Interviewer: This site mixes greasy side chains on strands with loops rich in charges and glycine. How does a small helical binder cover the greasy parts without stranding polar groups away from water? The target is a TIGR03067 domain-containing protein from Planctomycetota.

Its sequence: MHRLICVLLLAGACLAAQPSEEAVKKELKLFQGKWEAVAAQGFDGKAPTAVELQLTMLIIEGEKFTMKTGSLDIKATFTVDPTKKPKHIDVFFGDGKDNVMRGIYEIKGDMRKSCFAEPGKDRPDKFRKEKGFMTMEWRQAK

The 72-residue starting minibinder: MSEEALEALKKLGSFIKDGDLSWSEGIVLPLAATMPKEVVAKVLRKIIKRAKKKGNKELEKQARIVLRDVER

The predicted pose of the binder on its target:
Amino acid sequence: MHRLICVLLLAGACLAAQPSEEAVKKELKLFQGKWEAVAAQGFDGKAPTAVELQLTMLIIEGEKFTMKTGSLDIKATFTVDPTKKPKHIDVFFGDGKDNVMRGIYEIKGDMRKSCFAEPGKDRPDKFRKEKGFMTMEWRQAK
Amino acid sequence: MSEEALEALKKLGSFIKDGDLSWSEGIVLPLAATMPKEVVAKVLRKIIKRAKKKGNKELEKQARIVLRDVER
């Protein structure tokens, strides 16, 4: 009886701040697979060349992604909250929760776009193509 | 990351404006403190090789300072 009371109190506090596992699981299915880069702008405001875009792809398996760009493999994990408007995405590099890129995303058919603030900065409230924000646009590959 | 390496990283950022760095380097370098060390080192070695070829001694110097810290 006492154990059930403690578990319920902890669960109640956590539920107030989190999306349902089912909502997240359903949304993650939309992310799975290969994505080809359509457009991008780095935090410095620079965009890739057409060749760099052709060499840029994203592979998503579960909550892990690998971005291949040129000769680089950039691996990360991510979480989503599809109940927010715009929908939230957090990307984690290495082992650090303190090194999170906070962003927003939108999926429309086979297209997905995202906008991230620099690590340690507040999540953007809208899509921005300006210095300080990284934007990516992806098309789902077969 | 040491204070010296962080200062070098800031100076490397100034070379992005002049097109001395690619867009993928422009993604990795701002994230250097949060990226896996091997990814950062790979980027820095490419920058060093290019800087040597072009004779850009200041870019080479700053990139080597960061690389040393990353590989320590």
């Amino acid at each position: 009886m006492h154990r059930l009371i403690c578990v319920l109190l902890l669960a109640g506090a956590c539920l107030a701040a989190q999306p349902s596992e089912e909502a997240v699981k359903k949304e993650l299915k939309l992310f799975q697979g290969k994505w080809e880069a359509v457009a991008a702008q780095g935090f410095d405001g620079k965009a890739p060349t057409a060749v760099e875009l052709q060499l840029t792809m994203l592979i998503i398996e579960g909550e892990k992604f690998t971005m291949k760009t040129g000769s680089l493999d950039i691996k990360a994990t991510f979480t989503v909250d599809p109940t927010k408007k715009p929908k939230h995405i957090d990307v984690f590099f290495g082992d650090g929760k303190d090194n999170v890129m906070r962003g927003i995303y939108e999926i429309k058919g086979d297209m997905r776009k995202s906008c991230f603030a620099e690590p340690g900065k507040d999540r953007p409230d809208k899509f921005r193509k300006e210095k300080g924000f990284m934007t990516m646009e992806w098309r789902q590959a077969k | 990351m040491s204070e010296e390496a962080l200062e070098a990283l800031k100076k490397l950022g100034s070379f992005i404006k002049d097109g001395d760095l690619s867009w993928s380097e422009g993604i990795v370098l701002p994230l250097a403190a949060t990226m896996p060390k091997e990814v950062v080192a790979k980027v820095l070695r490419k920058i060093i090789k290019r800087a040597k070829k072009k004779g850009n001694k200041e870019l080479e110097k700053q990139a080597r300072i960061v690389l040393r810290d990353v590989e320590r």

Designer: The structures and the effects of each swap are predicted by computer, not measured. At the start, the binder's second helix lays W23, I27, P30 and L31 against the target, with L31 among the target's F43, F93, M101 and P119. In the following loop, the binder's M35 meets target I74 and F93, while its third helix sits by target S71 and L72. Each variant is made from, and compared with, the best design so far, which I call the incumbent.

Interviewer: What comes of P to Y at position 30?

Designer: Computed binding goes up sharply. The binder's proline touches target F43. Tyrosine keeps that contact and reaches target E118, forming a hydrogen bond. A ring with a polar tip plausibly suits this border between aromatic and acidic residues, and removing proline may also steady the helix. The binder's W23 also gains hydrogen bonds to target E52 and the backbone of target K46, plus contact with M134. This variant becomes the incumbent.

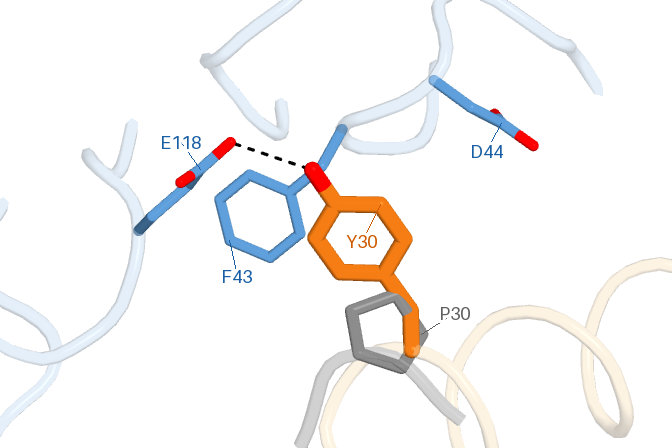
P to Y at position 30 beside target F43, D44 and E118, with the old side chain gray, the new one orange and target residues blue. Each close-up shows one of several predicted models, with close polar atoms joined by dashes; the text goes by what most predictions agree on, which may be fewer bonds.

Interviewer: And K to A at position 17, with M to A at position 35?

Designer: Computed binding goes down a long way, and the binder cannot be placed reliably. Its K17 has no lasting target contact, whereas M35 covers target I74 and F93. Alanine may leave that greasy patch bare, though the two swaps are not separated.

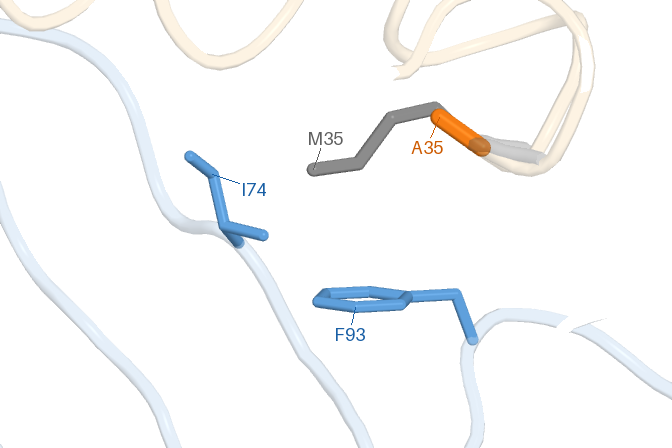
M to A at position 35, with target I74 and F93.

Interviewer: Take Y to F at position 30, L to F at position 31 and M to E at position 35.

Designer: Down goes computed binding, by a wide margin, and the arrangement becomes uncertain. Position 30 gives up the hydroxyl that can bond to target E118, position 31 gains bulk, and a charge replaces the methionine beside target I74 and F93. Any of these could contribute.

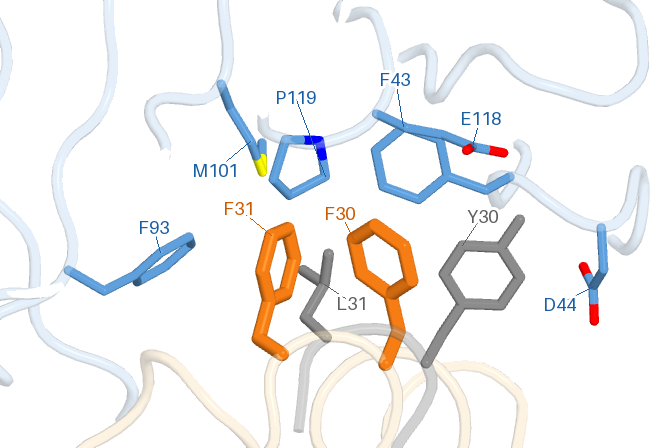
L to F at position 31 and Y to F at position 30, laid onto the incumbent's pose near target F43, F93 and E118.

Interviewer: How about W to F at position 23, E to K at position 25 and Y to V at position 30?

Designer: Computed binding goes far down, with no dependable placement. The binder's W23 lies against target A40, A47, P48, M134 and M136. Phenylalanine is smaller and lacks its ring NH, while valine probably cannot reach target E118. The binder's E25 has no stable target contact, but its charge reversal cannot be cleared of blame.

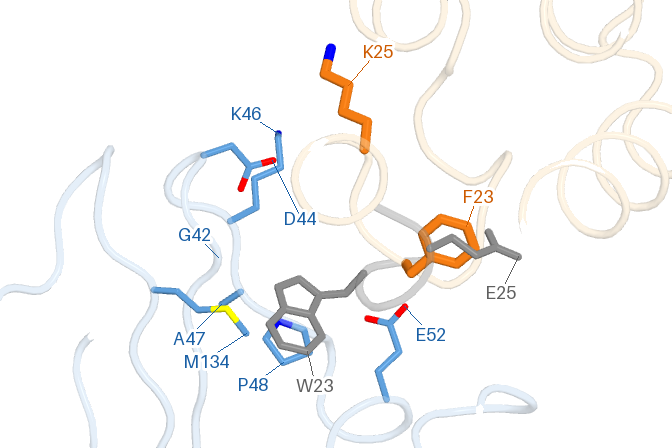
W to F at position 23 and E to K at position 25, laid onto the incumbent's pose near target K46, P48 and E52.

Interviewer: What does L to G at position 31 do?

Designer: That swap alone sends computed binding steeply down and leaves the docking unresolved. Leucine fills the space among target F43, F93, M101 and P119. Glycine has no side chain to offer and tends to loosen helices, so both packing and shape may suffer.

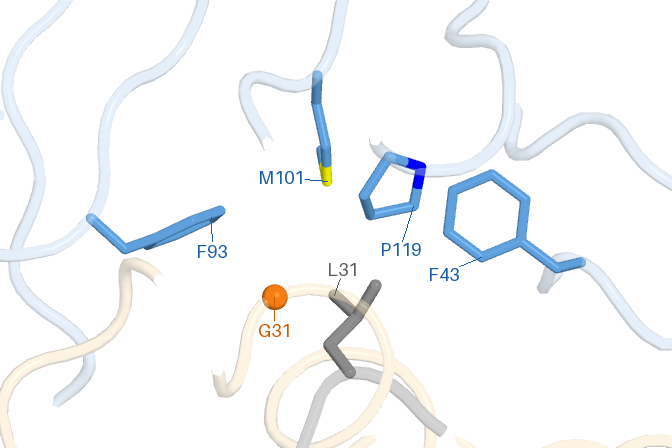
L to G at position 31, with target F43, F93, M101 and P119.

Interviewer: And W to M at position 23?

Designer: Computed binding goes down heavily, and no trustworthy complex emerges. Methionine is greasy, but it has neither a broad flat ring nor a side-chain donor for the backbone of target K46. I infer that this spot needs more than hydrophobicity.

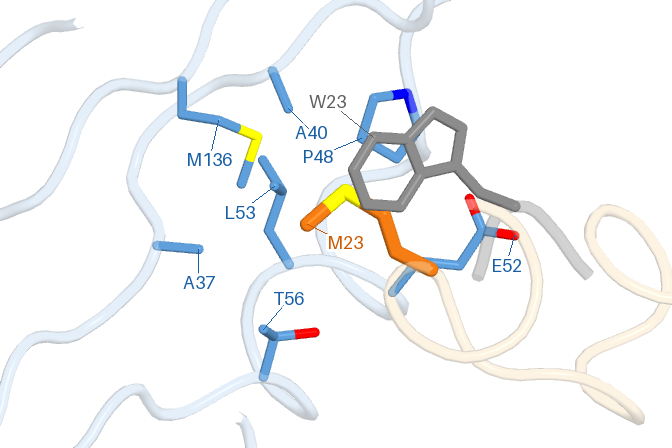
W to M at position 23, with target A40, P48, E52 and M136.

Interviewer: Consider K to H at position 17, T to V at position 34 and M to V at position 35.

Designer: The trio takes computed binding a long way down. The binder's H17 only grazes target D44, and V34 adds target N99 to its neighbours, but V35 keeps F93 while losing I74. Elsewhere, the binder's L31 parts from F93 and W23 from M134. Despite a new hydrogen bond from the backbone of binder I16 to target K46, the greasy contacts seem to loosen.

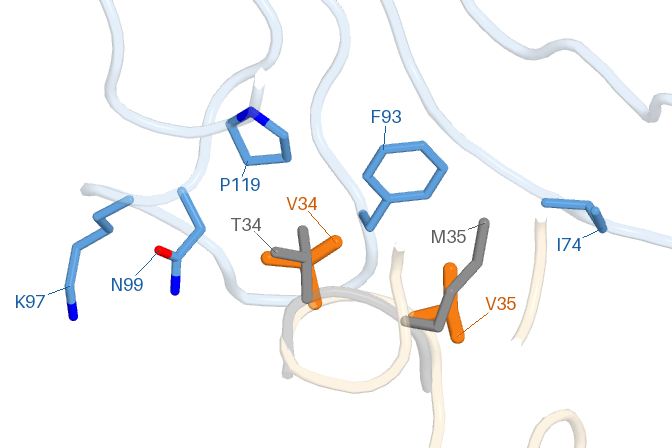
T to V at position 34 and M to V at position 35, with target I74, F93, N99 and P119.

Interviewer: What happens with V to S at position 43?

Designer: Computed binding goes down markedly. Valine, on the binder's third helix, rests against target L72, which the small, polar serine scarcely reaches. The binder's W23 also loses M134 and its bond to the backbone of target K46. This modest greasy contact may help seat the whole binder.

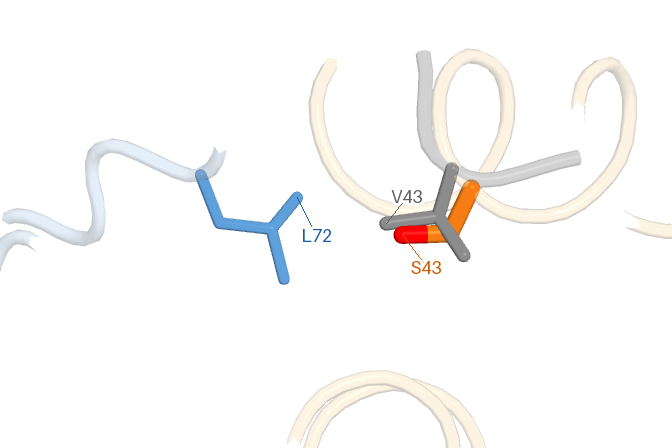
V to S at position 43, with target L72.

Interviewer: Now S to Q at position 22, L to M at position 31 and P to A at position 36?

Designer: Computed binding is far down, and the binder's location is unclear. Its S22 and P36 only brush target E52 and F93, respectively. Flexible methionine may fill leucine's hollow less snugly, or losing proline may relax the loop, but this variant cannot tell us which.

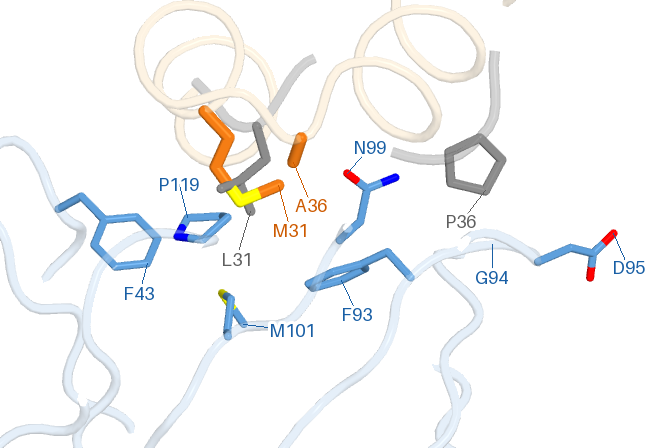
L to M at position 31 and P to A at position 36, with target F43, F93, G94 and M101.

Interviewer: What about S to A at position 24, with M to A at position 35?

Designer: Again computed binding goes down sharply, without a credible pose. The binder loses a hydroxyl beside target T69 and the long side chain over I74 and F93. Both variants carrying A35 so far suggest that uncovering this patch is costly, although neither isolates the swap.

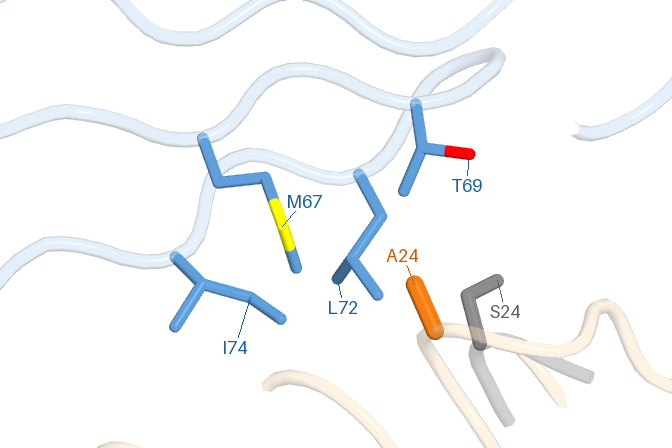
S to A at position 24, with target M67, T69, L72 and I74.

Interviewer: And W to V at position 23, with P to M at position 36?

Designer: They bring computed binding far down, and the complex is poorly defined. Valine is probably too short to span the surface from target P48 to M134, which fits the other replacements of the binder's W23. The loop swap beside target F93 may add to the loss.

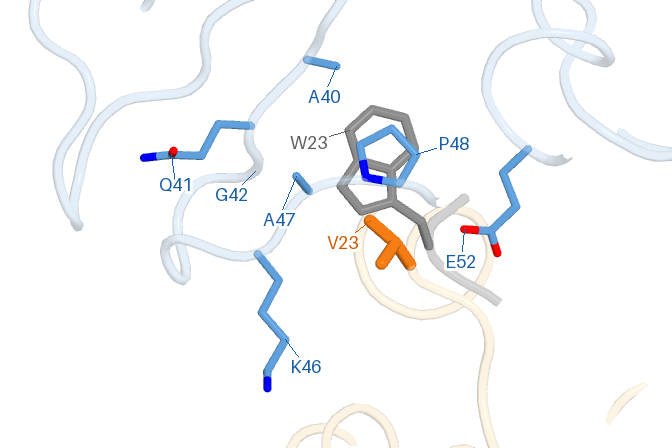
W to V at position 23, laid onto the incumbent's pose near target A40, K46, A47 and P48.

Interviewer: Suppose V to I at position 28, L to N at position 31 and V to L at position 43.

Designer: Computed binding goes down steeply, leaving no reliable geometry. The binder's positions 28 and 43, near target L72, grow but stay greasy. Asparagine puts a polar amide among target F43, F93 and M101, where it would probably lack partners. That is my main suspect, though it is not tested alone.

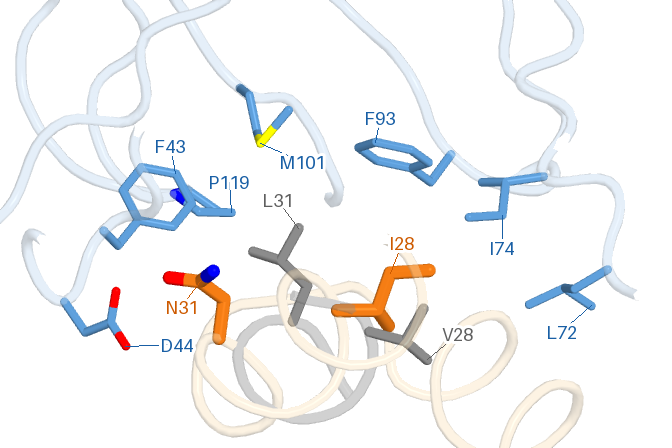
L to N at position 31 and V to I at position 28, with target F43, I74, F93 and M101.

Interviewer: How do S to N at position 24 and K to L at position 42 fare?

Designer: Computed binding goes down, less severely here. The binder's N24 gains a hydrogen bond to the backbone of target T69 and touches L72. Its L42 keeps L72 but loses lysine's bond to the backbone of target S71, and W23 slips from M134. The new bond apparently does not cover the losses.

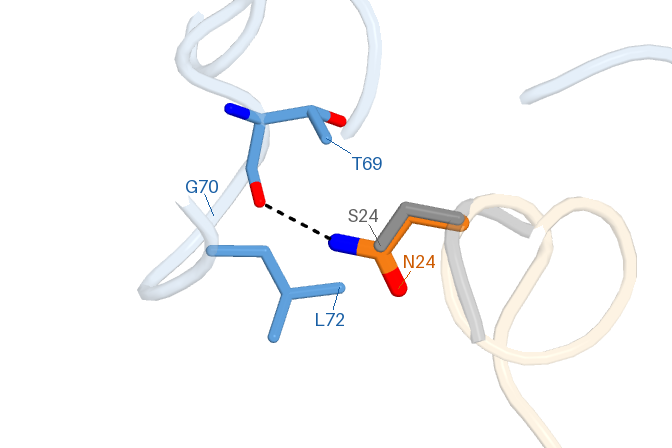
S to N at position 24, with target T69, G70 and L72.

Interviewer: What of K to F at position 17, Y to F at position 30 and L to Y at position 31?

Designer: With these, computed binding goes down a great deal. The binder's F17 meets target D44, and Y31 keeps leucine's neighbours. But F30 retains only F43, losing E118, while the binder's W23 loses M134 and its bond to target K46. The missing hydroxyl may matter, or the larger ring at 31 may shift the helix.

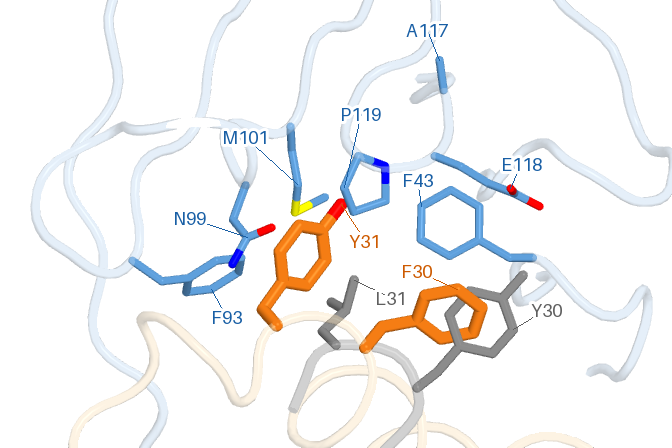
L to Y at position 31 and Y to F at position 30, with target F43, F93, M101 and E118.

Interviewer: And M to P at position 35, with V to T at position 39?

Designer: Computed binding goes far down, and the binder finds no convincing seat. Proline shortens the side chain facing target I74 and F93 and constrains the loop. Threonine adds polarity where the binder's V39 skims target D73 and I74. Together they may leave that patch poorly covered.

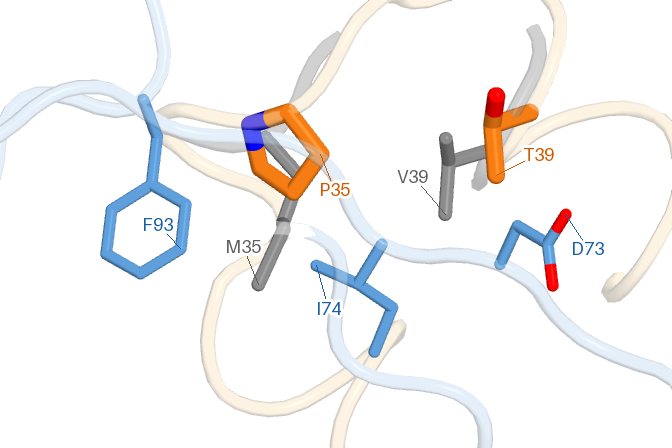
M to P at position 35 and V to T at position 39, with target D73, I74 and F93.

Interviewer: Take I to V at position 16, I to L at position 27 and A to P at position 33.

Designer: Computed binding goes up, and all three swaps enter the incumbent. The binder's V16 rests on target K46, which isoleucine only brushes. Its L27 keeps target M134, P33 makes no lasting contact, and W23 loses M136. These contacts do not explain the gain. Leucine may favor the helix and proline may stiffen the loop, but neither is isolated.

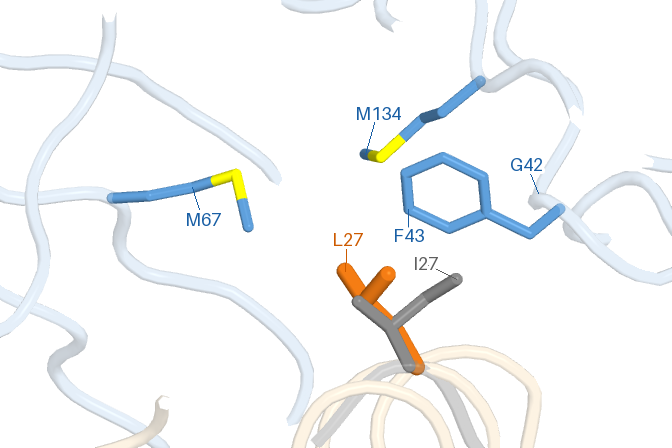
I to L at position 27, with target G42, F43, M67 and M134.

Interviewer: What follows from M to A at position 35, with V to L at position 39?

Designer: Up goes computed binding, and this variant becomes the incumbent. The binder's A35 loses target I74 but keeps F93, which L39 now reaches too. Its P36 settles against target F93 and G94, and Y30 adds D44, though T34 leaves P119. Leucine may supply the bulk that alanine gives up, which would explain why A35 fares differently here. The swaps at 16, 27 and 33 could also matter.

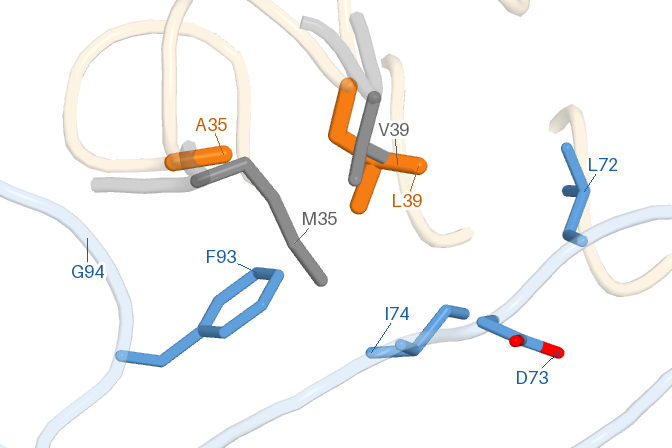
M to A at position 35 and V to L at position 39, with target L72, I74, F93 and G94.

Interviewer: Which design comes out best overall?

Designer: This last incumbent, carrying V16, L27, Y30, P33, A35 and L39. Its computed binding is far above the start's, and its interface is predicted with confidence.

Its sequence: MSEEALEALKKLGSFVKDGDLSWSEGLVLYLAPTAPKELVAKVLRKIIKRAKKKGNKELEKQARIVLRDVER

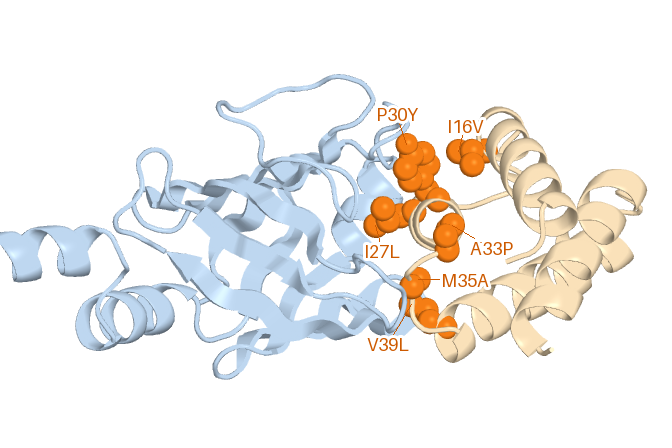
The final complex, with the target pale blue, the binder pale orange and side chains that differ from the start as orange spheres.

Interviewer: So what does this target want from a binder?

Designer: The predictions favor a mostly greasy helix face with well-placed hydrogen bonds. Tryptophan at binder position 23 covers target A40, A47, P48 and M134 and bonds to the backbone of target K46. Tyrosine at 30 joins target F43 and E118. Leucine at 31 fills the hollow among target F43, F93, M101 and P119, with the binder's L27 alongside.

They also favor greasy cover for target F93, from either the binder's M35 or its A35 together with P36 and L39. Nearby, the backbone of binder T34 bonds to the backbones of target D95 and G96. On the binder's third helix, V43 holds target L72 and K46 bonds to target S71.

They argue against smaller side chains at 23, glycine at 31 and serine at 43. With less certainty, because those swaps come in groups, avoid other replacements of L31, dropping the hydroxyl at 30, or shortening 35 without supplying bulk nearby.